Review of antibody Fv variants against a DUF86 domain-containing protein

The target was a DUF86 domain-containing protein from Methanomicrobiales, and the sequence used may be a single domain of it. The site was a mostly helical surface with adjoining loops, where hydrophobic side chains lay among charged ones.

Target sequence: MSKREVKLYLTDIDDAVSAIQSYTKDMTYEQLLVDRKTREAIILNFVVIGEAIKKIPQEVIDRHPEVPWKEFAGMRDKMVHGYFMISPAIIWETSRHDLAPLADAVKVLLRENA

Starting Fv, heavy and light chains: VH: EVQLVQSGAEVKKPGASVKVSCKASGYTSKWPLIHWVRQAPGQGLEWIGYIATDNDTPTYRRKFQGRVTMTADTSTSTVYMELSSLRSEDTAVYYCARKNPKIKPAIGFAYWGQGTLVTVSS VL: DVQVTQSPSSLSASVGDRVTITCRSSQSSSGKYGLGKPSWYLHKPGKAPQLLIYERSKRTSGVPDRFSGSGSGTDFTLTISSLQPEDFATYYCQQYFFFGATFGQGTKVEIK

Here is the predicted structure of the unmutated complex.
């Protein structure tokens, strides 16, 4: 896999994380609970994240062991096969609390591969 | 007022399974994430995982993957944690816990069950 | 996995003493993410843990002013400004990471 291809997948992750963060900005859990359109948009972006993570070489993944790469890839699988069943609370918690290490690592990796 | 009431103490032999229940009640019982934490004698608190009761979806700490099963019964507002292939090291007090979703941001477990002692001895 | 280490593992103190407990995360976080915002719990034998401090420095309702939390980066502190008889217990810090939570190993505060 070329350096250019890895950069494209990292960019996809960065854009998807930014989108999720934007969608949940100034939102409460109660608002998310009744906003199906926003929940579906968040789910789509988690699918993008997990798909892109699966394409990143393991040597790149291993440089940032603080990131739950496997868990994000696993979340994509759950969302593709049962997104109607995904708890709004899980969408809320992962969007609000679990994106940060991924966001930081991807920005570092993009700068290193510029 | 949120209350988490757990099942009673259990004594098990190595290799058996145990199933602990946690019944949730009160106004904020609609928050669906219930966590499980244990404390072995002389040890600290150890997070096991959580279940989302609105879709019966668990997440487990890697250490417990393959031995723990969490389920929910929405008709009784009860969650269950089952631990299989018990060892003496699994002797502990097991707690269910949840955050207070009214406090923003709600980081930390504000509500705890009373604890369930599980003793594994031959 | 993110690891959380408390120091000291135990201490002896008298009523009225100032007590300081340190919590250290293996991952640095000083930003806008939840990694730099630990919770602190008090735990007595035979009772459920009690949430004292959340979001690094915010006291739970009913927690006395003598309890305070501070810190940044990887190092966080719980301070008890004047120890009371009811404060002899084990204290835990907790970080909320990666679809879960991690507790420190605990600090036992004993009567001298």
């Amino acid at each position: 896999m070329s350096k250019r291809e890895v950069k494209l997948y990292l960019t996809d992750i960065d854009d998807a994380v930014s989108a999720i963060q934007s969608y949940t900005k100034d939102m409460t859990y109660e608002q998310l609970l009744v906003d199906r359109k926003t929940r579906e948009a968040i789910i789509l972006n988690f699918v993008v994240i997990g798909e892109a993570i699966k394409k990143i070489p393991q040597e790149v993944i291993d440089r940032h062991p603080e990131v739950p790469w496997k868990e994000f890839a696993g979340m994509r699988d759950k969302m593709v096969h049962g997104y109607f069943m995904i708890s709004p609370a899980i969408i809320w918690e992962t969007s609000r609390h679990d994106l940060a290490p991924l966001a930081d690592a991807v920005k570092v990796l993009l700068r290193e591969n510029a | 007022e949120v209350q988490l009431v757990q099942s009673g103490a259990e004594v098990k032999k190595p290799g058996a399974s145990v199933k602990v229940s946690c019944k949730a009640s009160g106004y904020t019982s609609k928050w669906p994430l219930i966590h499980w934490v244990r404390q072995a004698p002389g040890q600290g608190l150890e997070w096991i995982g959580y279940i989302a009761t609105d879709n019966d979806t668990p997440t487990y700490r890697r250490k417990f993957q393959g031995r723990v099963t969490m389920t929910a019964d929405t008709s009784t507002s009860t969650v269950y944690m089952e631990l299989s292939s018990l060892r003496s090291e699994d002797t502990a007090v097991y707690y269910c816990a949840r955050k207070n979703p009214k406090i923003k941001p709600a980081i930390g477990f504000a509500y705890w069950g009373q604890g369930t002692l599980v003793t594994v001895s031959s | 996995d993110v690891q959380v280490t408390q120091s000291p593992s135990s201490l002896s103190a008298s009523v009225g003493d100032r007590v300081t407990i340190t919590c250290r995360s293996s991952q640095s976080s000083s930003g806008k993410y939840g990694l730099g915002k630990p919770s602190w719990y008090l735990h007595k034998p035979g009772k459920a843990p009690q949430l004292l401090i959340y979001e690094r420095s915010k006291r739970t309702s009913g927690v006395p002013d003598r309890f305070s939390g501070s810190g940044s980066g990887t190092d966080f502190t719980l301070t008890i400004s004047s120890l009371q008889p009811e404060d002899f217990a084990t204290y835990y810090c907790q970080q909320y990471f990666f679809f879960g939570a991690t507790f420190g190993q605990g600090t036992k505060v004993e009567i001298k």

All structures and outcomes here were computed rather than measured, and real binding may differ. Residues are numbered sequentially along each chain, not by an antibody scheme. Each variant was made from the baseline, meaning the best design up to that point, and compared with it.

1. Versus the baseline, the heavy Trp31Ser variant was predicted to be much the weaker binder. In CDR-H1, heavy Trp31 had rested against target Tyr29, Ala89, Trp92 and Glu93, bridging two stretches that are distant in sequence. With serine there, the Fv could not be placed on the target with confidence. A small hydroxyl side chain probably could not cover this largely nonpolar patch as the broad indole had. The change was dropped.

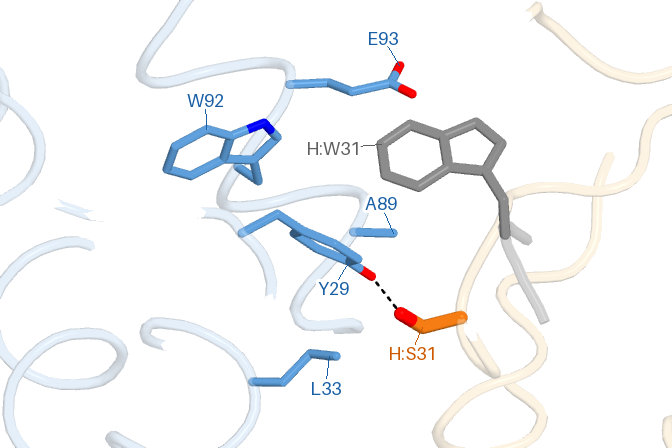
Heavy Trp31Ser is shown with the old side chain in gray, the new one in orange, and target Tyr29, Leu33, Ala89, Trp92 and Glu93 in blue. Dashes in these pictures mark polar contacts in a single prediction; a bond that most other predictions lack is treated as absent in the text.

2. Heavy Leu33Asn, applied to this binder, yielded a far looser binder in the prediction. This CDR-H1 leucine had lain against target Ala89, and the variant had no reliable bound arrangement. Asparagine is close to leucine in size, so the likely problem was a polar amide facing a methyl group that offered it no hydrogen bond. Leucine stayed.

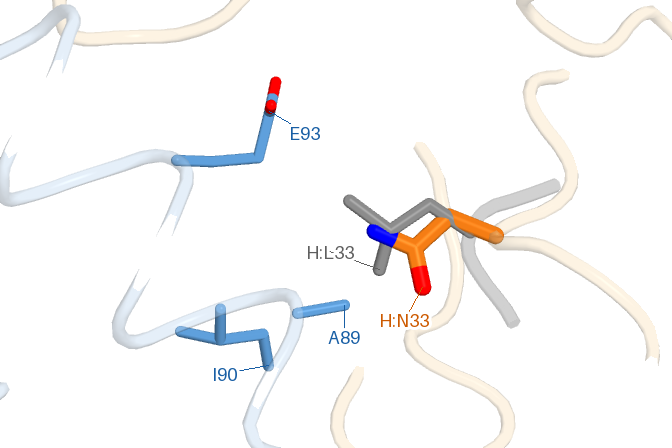
Heavy Leu33Asn is overlaid on the baseline's pose beside target Ala89, Ile90 and Glu93.

3. Per the model, binding after heavy Lys104Ser moved neither up nor down to any clear degree. The CDR-H3 lysine had only grazed target Thr28, and the serine made no lasting contact. Elsewhere, heavy Asn55 stopped leaning on target Ser87. The lysine seemed to contribute little in this pose, but with nothing gained by replacing it, the baseline was kept.

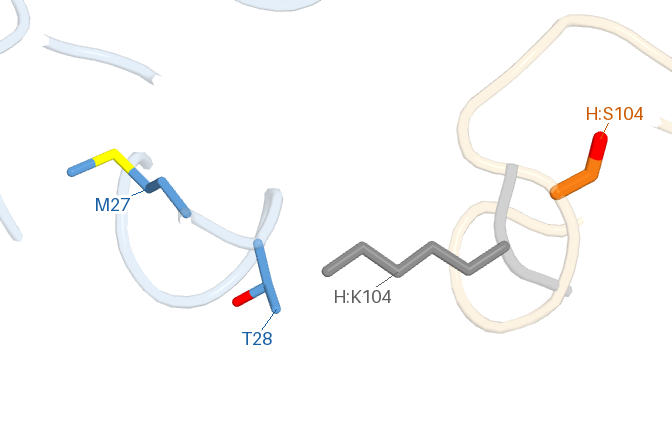
Heavy Lys104Ser is shown with target Met27 and Thr28.

4. The predicted binding verdict on heavy Asp54Ser was a sharp worsening. In CDR-H2, the aspartate had sat against target Ser87, a loop residue, and formed a hydrogen bond with it. The variant could not be docked convincingly. Serine can also form hydrogen bonds, but it is shorter and uncharged, so the reach or acceptor strength of the carboxylate may have been needed. Aspartate was retained.

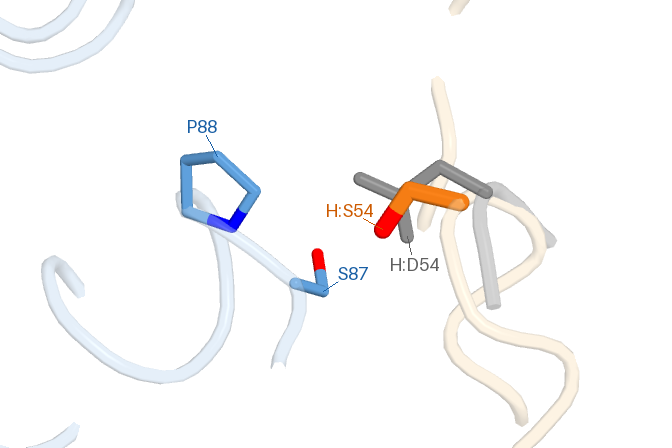
Heavy Asp54Ser is overlaid on the baseline's pose beside target Ser87 and Pro88.

5. Consider heavy Pro105Asp together with light Gly34Ile: relative to the baseline, modelled affinity was greatly raised. Neither original residue had held a stable contact with the target. In CDR-H3, heavy Asp105 now lay against target Arg96 and His97, with a salt bridge to the arginine and a backbone hydrogen bond to the histidine. In CDR-L1, light Ile34 reached target Glu66. The pose also shifted, and heavy Lys104 gained hydrogen bonds to the backbone of target Lys25 and Met27 while settling against target Trp92. Heavy Asn55 lost its packing with target Met85 and Ser87, as did light Gln27 with target Glu66. An acid facing an arginine was a plausible source of the gain, but the credit could not be divided between the two changes. Both were carried forward.

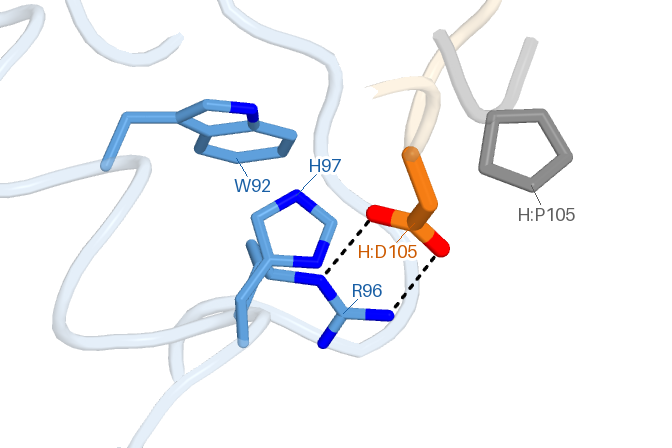
Heavy Pro105Asp is shown with target Trp92, Arg96 and His97.

6. In silico, the affinity of the variant carrying heavy Lys30Ile and heavy Trp31Gly declined steeply relative to the baseline. Heavy Lys30 had touched target Leu33, next to the patch covered by the tryptophan, and neither replacement kept a consistent contact. Other residues picked some up: heavy Pro32 with target Tyr29, heavy Leu33 with target Glu93, and heavy Ala52 with target Ile90. However, heavy Lys104 no longer lay against target Trp92, nor light Tyr96 against target Glu93. Given variant 1, losing the indole probably explained much of the decline, though the isoleucine's share was unknown. Neither change was kept.

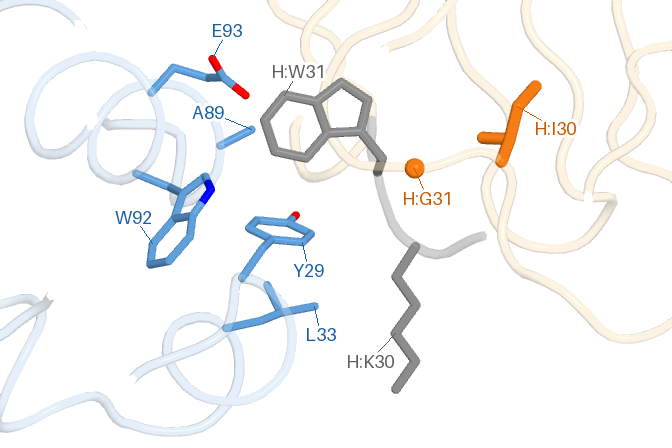
Heavy Trp31Gly and heavy Lys30Ile are shown with target Tyr29, Leu33, Ala89, Trp92 and Glu93.

7. Versus the baseline, the heavy Lys30Thr variant was predicted to be about as good a binder. Threonine met target Leu33 just as lysine had. This suggested that the CDR-H1 contact needed only some carbon surface, and that the lysine's length and charge mattered little. The baseline was unchanged.

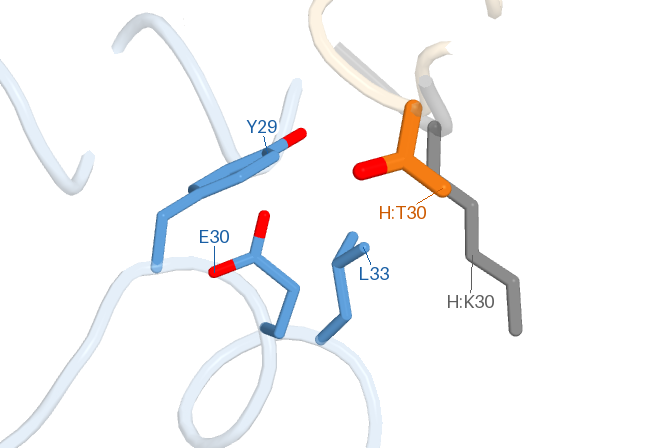
Heavy Lys30Thr is shown with target Tyr29, Glu30 and Leu33.

8. Light Gly31Met and light Phe98Ile, applied together, yielded what was expected to be a much looser binder. The CDR-L1 glycine had made no regular contact, whereas the CDR-L3 phenylalanine had nestled against target Glu71, Phe72, Met75 and Asp98. No dependable complex emerged for the variant. A branched isoleucine may have fitted poorly where a flat ring had met aromatic and methionine side chains. Equally, replacing the glycine may have crowded or stiffened CDR-L1. Neither change was tested alone, and both were dropped.

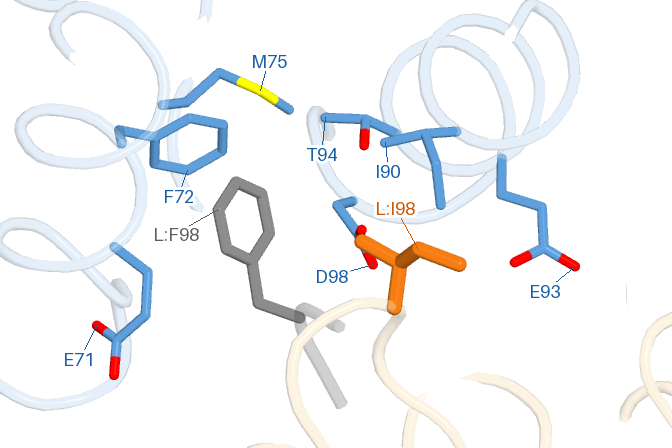
Light Phe98Ile is overlaid on the baseline's pose among target Glu71, Phe72, Met75, Ile90, Glu93, Thr94 and Asp98.

9. Per the model, binding after heavy Pro32Ile moved far downward from the baseline. The proline sat between heavy Trp31 and heavy Leu33 in CDR-H1 and, like both, touched target Ala89. With isoleucine, the position of the Fv became uncertain. Proline restricts the backbone, so it may have held its neighbours in place, or the space may have been too tight for a larger residue. Proline stayed.

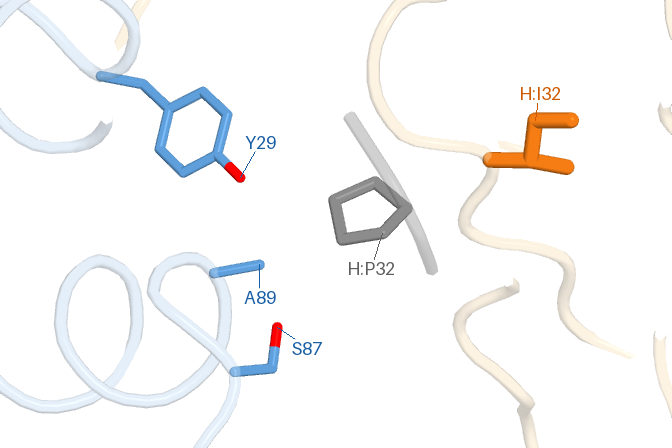
Heavy Pro32Ile is overlaid on the baseline's pose beside target Tyr29, Ser87 and Ala89.

10. For heavy Pro32Asp, the computed binding verdict was a severe worsening. Again no trustworthy pose was found, and the change was dropped. A carboxylate would be poorly solvated where the proline had met target Ala89. Since a hydrophobic replacement had also fared badly, however, the loss of proline's compact, rigid ring was the likelier common cause.

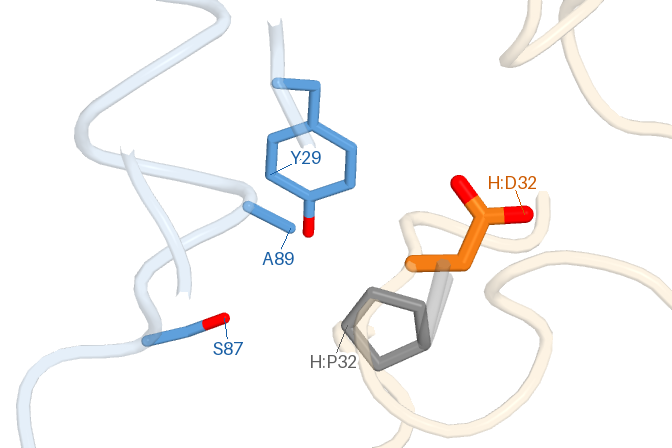
Heavy Pro32Asp is shown with target Tyr29, Ser87 and Ala89.

11. Consider heavy Trp31Ala with heavy Asn55Asp: predicted affinity was lowered far below that of the baseline. The tryptophan had covered the patch around target Tyr29 and Trp92, and the CDR-H2 asparagine had formed a hydrogen bond to the backbone of target Met85. The variant had no well-defined placement. Alanine removed the indole, which on earlier evidence could have sufficed. Aspartate also lacks asparagine's hydrogen bond donor, but its own cost was not isolated. Both changes were set aside.

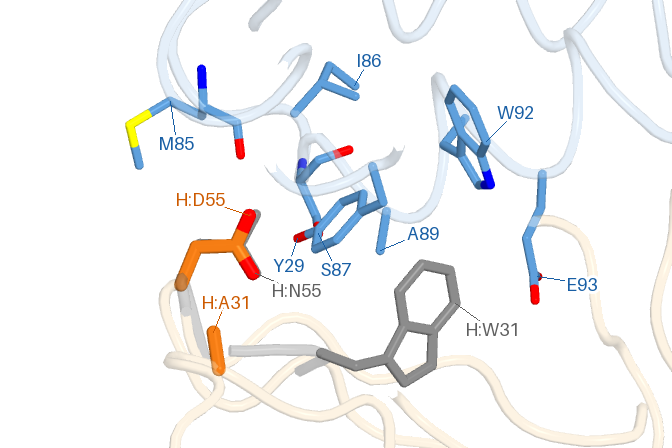
Heavy Trp31Ala and heavy Asn55Asp are overlaid on the baseline's pose with target Tyr29, Met85, Ile86, Ser87, Ala89, Trp92 and Glu93.

12. In silico, the heavy Asp105Gln variant's affinity declined relative to the baseline. The salt bridge to target Arg96 and the backbone hydrogen bond to target His97 disappeared, and glutamine merely brushed target Trp92 and Arg96. Because glutamine is polar but neutral and longer, this single change suggested that aspartate's charge, and perhaps its short reach, mattered in their own right. Aspartate was retained.

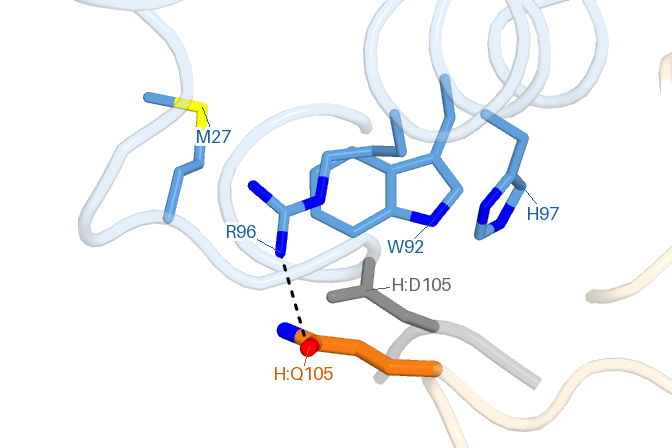
Heavy Asp105Gln is shown with target Met27, Trp92, Arg96 and His97.

13. Versus the baseline, the light Phe99Gly variant was predicted to be the stronger binder. This CDR-L3 phenylalanine had pressed against target Met75 and Ile90, while glycine made only glancing contact with target Ile90 and Glu93. The contacts did not explain the gain. Relief of crowding or a freer loop backbone was possible, but neither was demonstrated. The change joined the baseline.

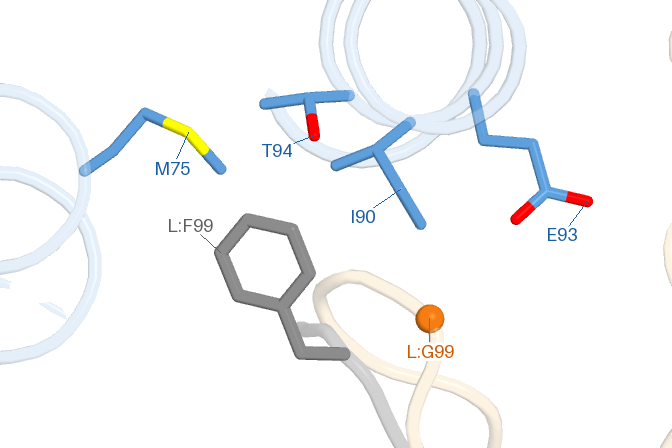
Light Phe99Gly is shown with target Met75, Ile90, Glu93 and Thr94.

14. Heavy Trp31Ser, applied to the updated baseline, yielded a far looser binder in the model. This time a pose was available, and serine kept none of the tryptophan's contacts with target Tyr29, Ala89, Trp92 and Glu93. Heavy Asp54 gained a hydrogen bond to target Tyr29 and contact with target Pro88, while heavy Leu33 traded target Ile90 for Glu93. Heavy Lys30 left target Leu33, and heavy Asp105 lost its backbone hydrogen bond to target His97. The gains in other loops had apparently not made the indole dispensable, and tryptophan stayed.

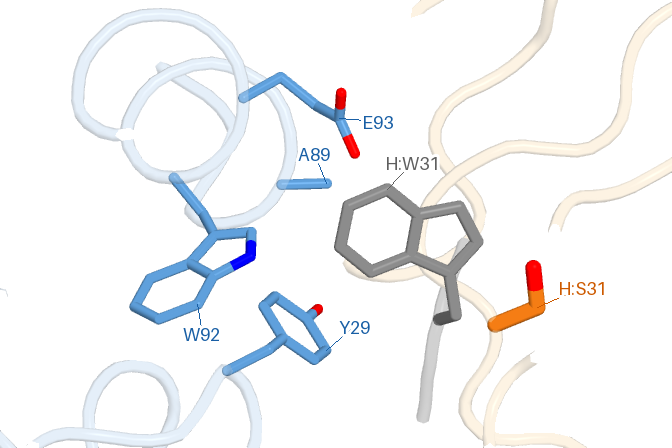
Heavy Trp31Ser is shown with target Tyr29, Ala89, Trp92 and Glu93.

15. Per the model, binding after light Ala101Arg moved upward from the baseline. The CDR-L3 alanine had no persistent contact, whereas arginine formed a salt bridge with target Glu93. Heavy Lys104 added a backbone hydrogen bond to target Trp92, and light Tyr96 a hydrogen bond to target Asp98, although light Phe98 lost contact with target Thr94. A long, positive side chain probably suited this acidic part of the helix. The change was kept.

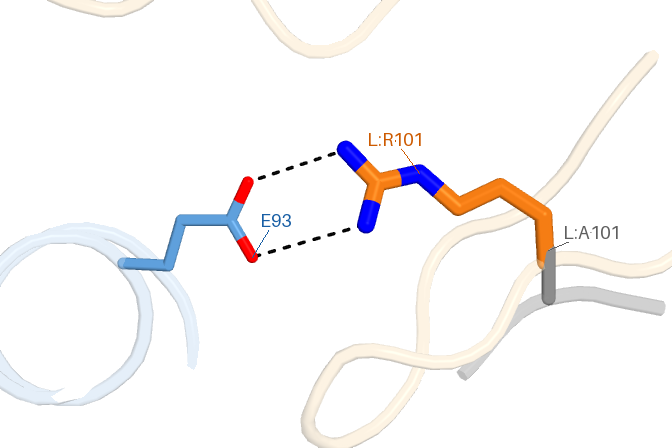
Light Ala101Arg is shown with target Glu93.

The best design overall was variant 15, which carried heavy Pro105Asp and light Gly34Ile, Phe99Gly and Ala101Arg. It was predicted to bind far better than the starting Fv, and its interface was modelled with confidence.

Final Fv: VH: EVQLVQSGAEVKKPGASVKVSCKASGYTSKWPLIHWVRQAPGQGLEWIGYIATDNDTPTYRRKFQGRVTMTADTSTSTVYMELSSLRSEDTAVYYCARKNPKIKDAIGFAYWGQGTLVTVSS VL: DVQVTQSPSSLSASVGDRVTITCRSSQSSSGKYILGKPSWYLHKPGKAPQLLIYERSKRTSGVPDRFSGSGSGTDFTLTISSLQPEDFATYYCQQYFFGGRTFGQGTKVEIK

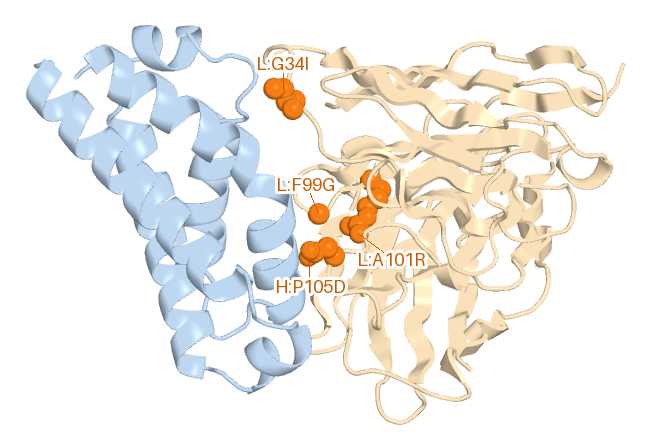
The whole final complex is shown with the target in pale blue, the binder in pale orange, and the side chains that differ from the start as orange spheres.

The predictions favored a binder that covered the target helix from Ala89 to Asp98 with nonpolar groups at one end and complementary charges further along. Around target Ala89, that meant a large aromatic at heavy 31, proline at heavy 32 and a hydrophobic residue at heavy 33, with aspartate at heavy 54 bonding to target Ser87. Further along, they favored an acid at heavy 105 facing target Arg96 and a long basic residue at light 101 facing target Glu93.

Light Phe98 against target Phe72 and Met75, and light Ile34 against target Glu66, belonged to the favored design, though neither was varied alone. Heavy Lys104 became well engaged only after the pose shifted, so its earlier tolerance of serine may no longer apply. Heavy 30 accepted threonine, and light 99 did better with glycine than with phenylalanine. The changes that the predictions most clearly disfavored were shrinking heavy Trp31, replacing heavy Pro32, making heavy Leu33 polar, and removing the carboxylate at heavy 54 or 105.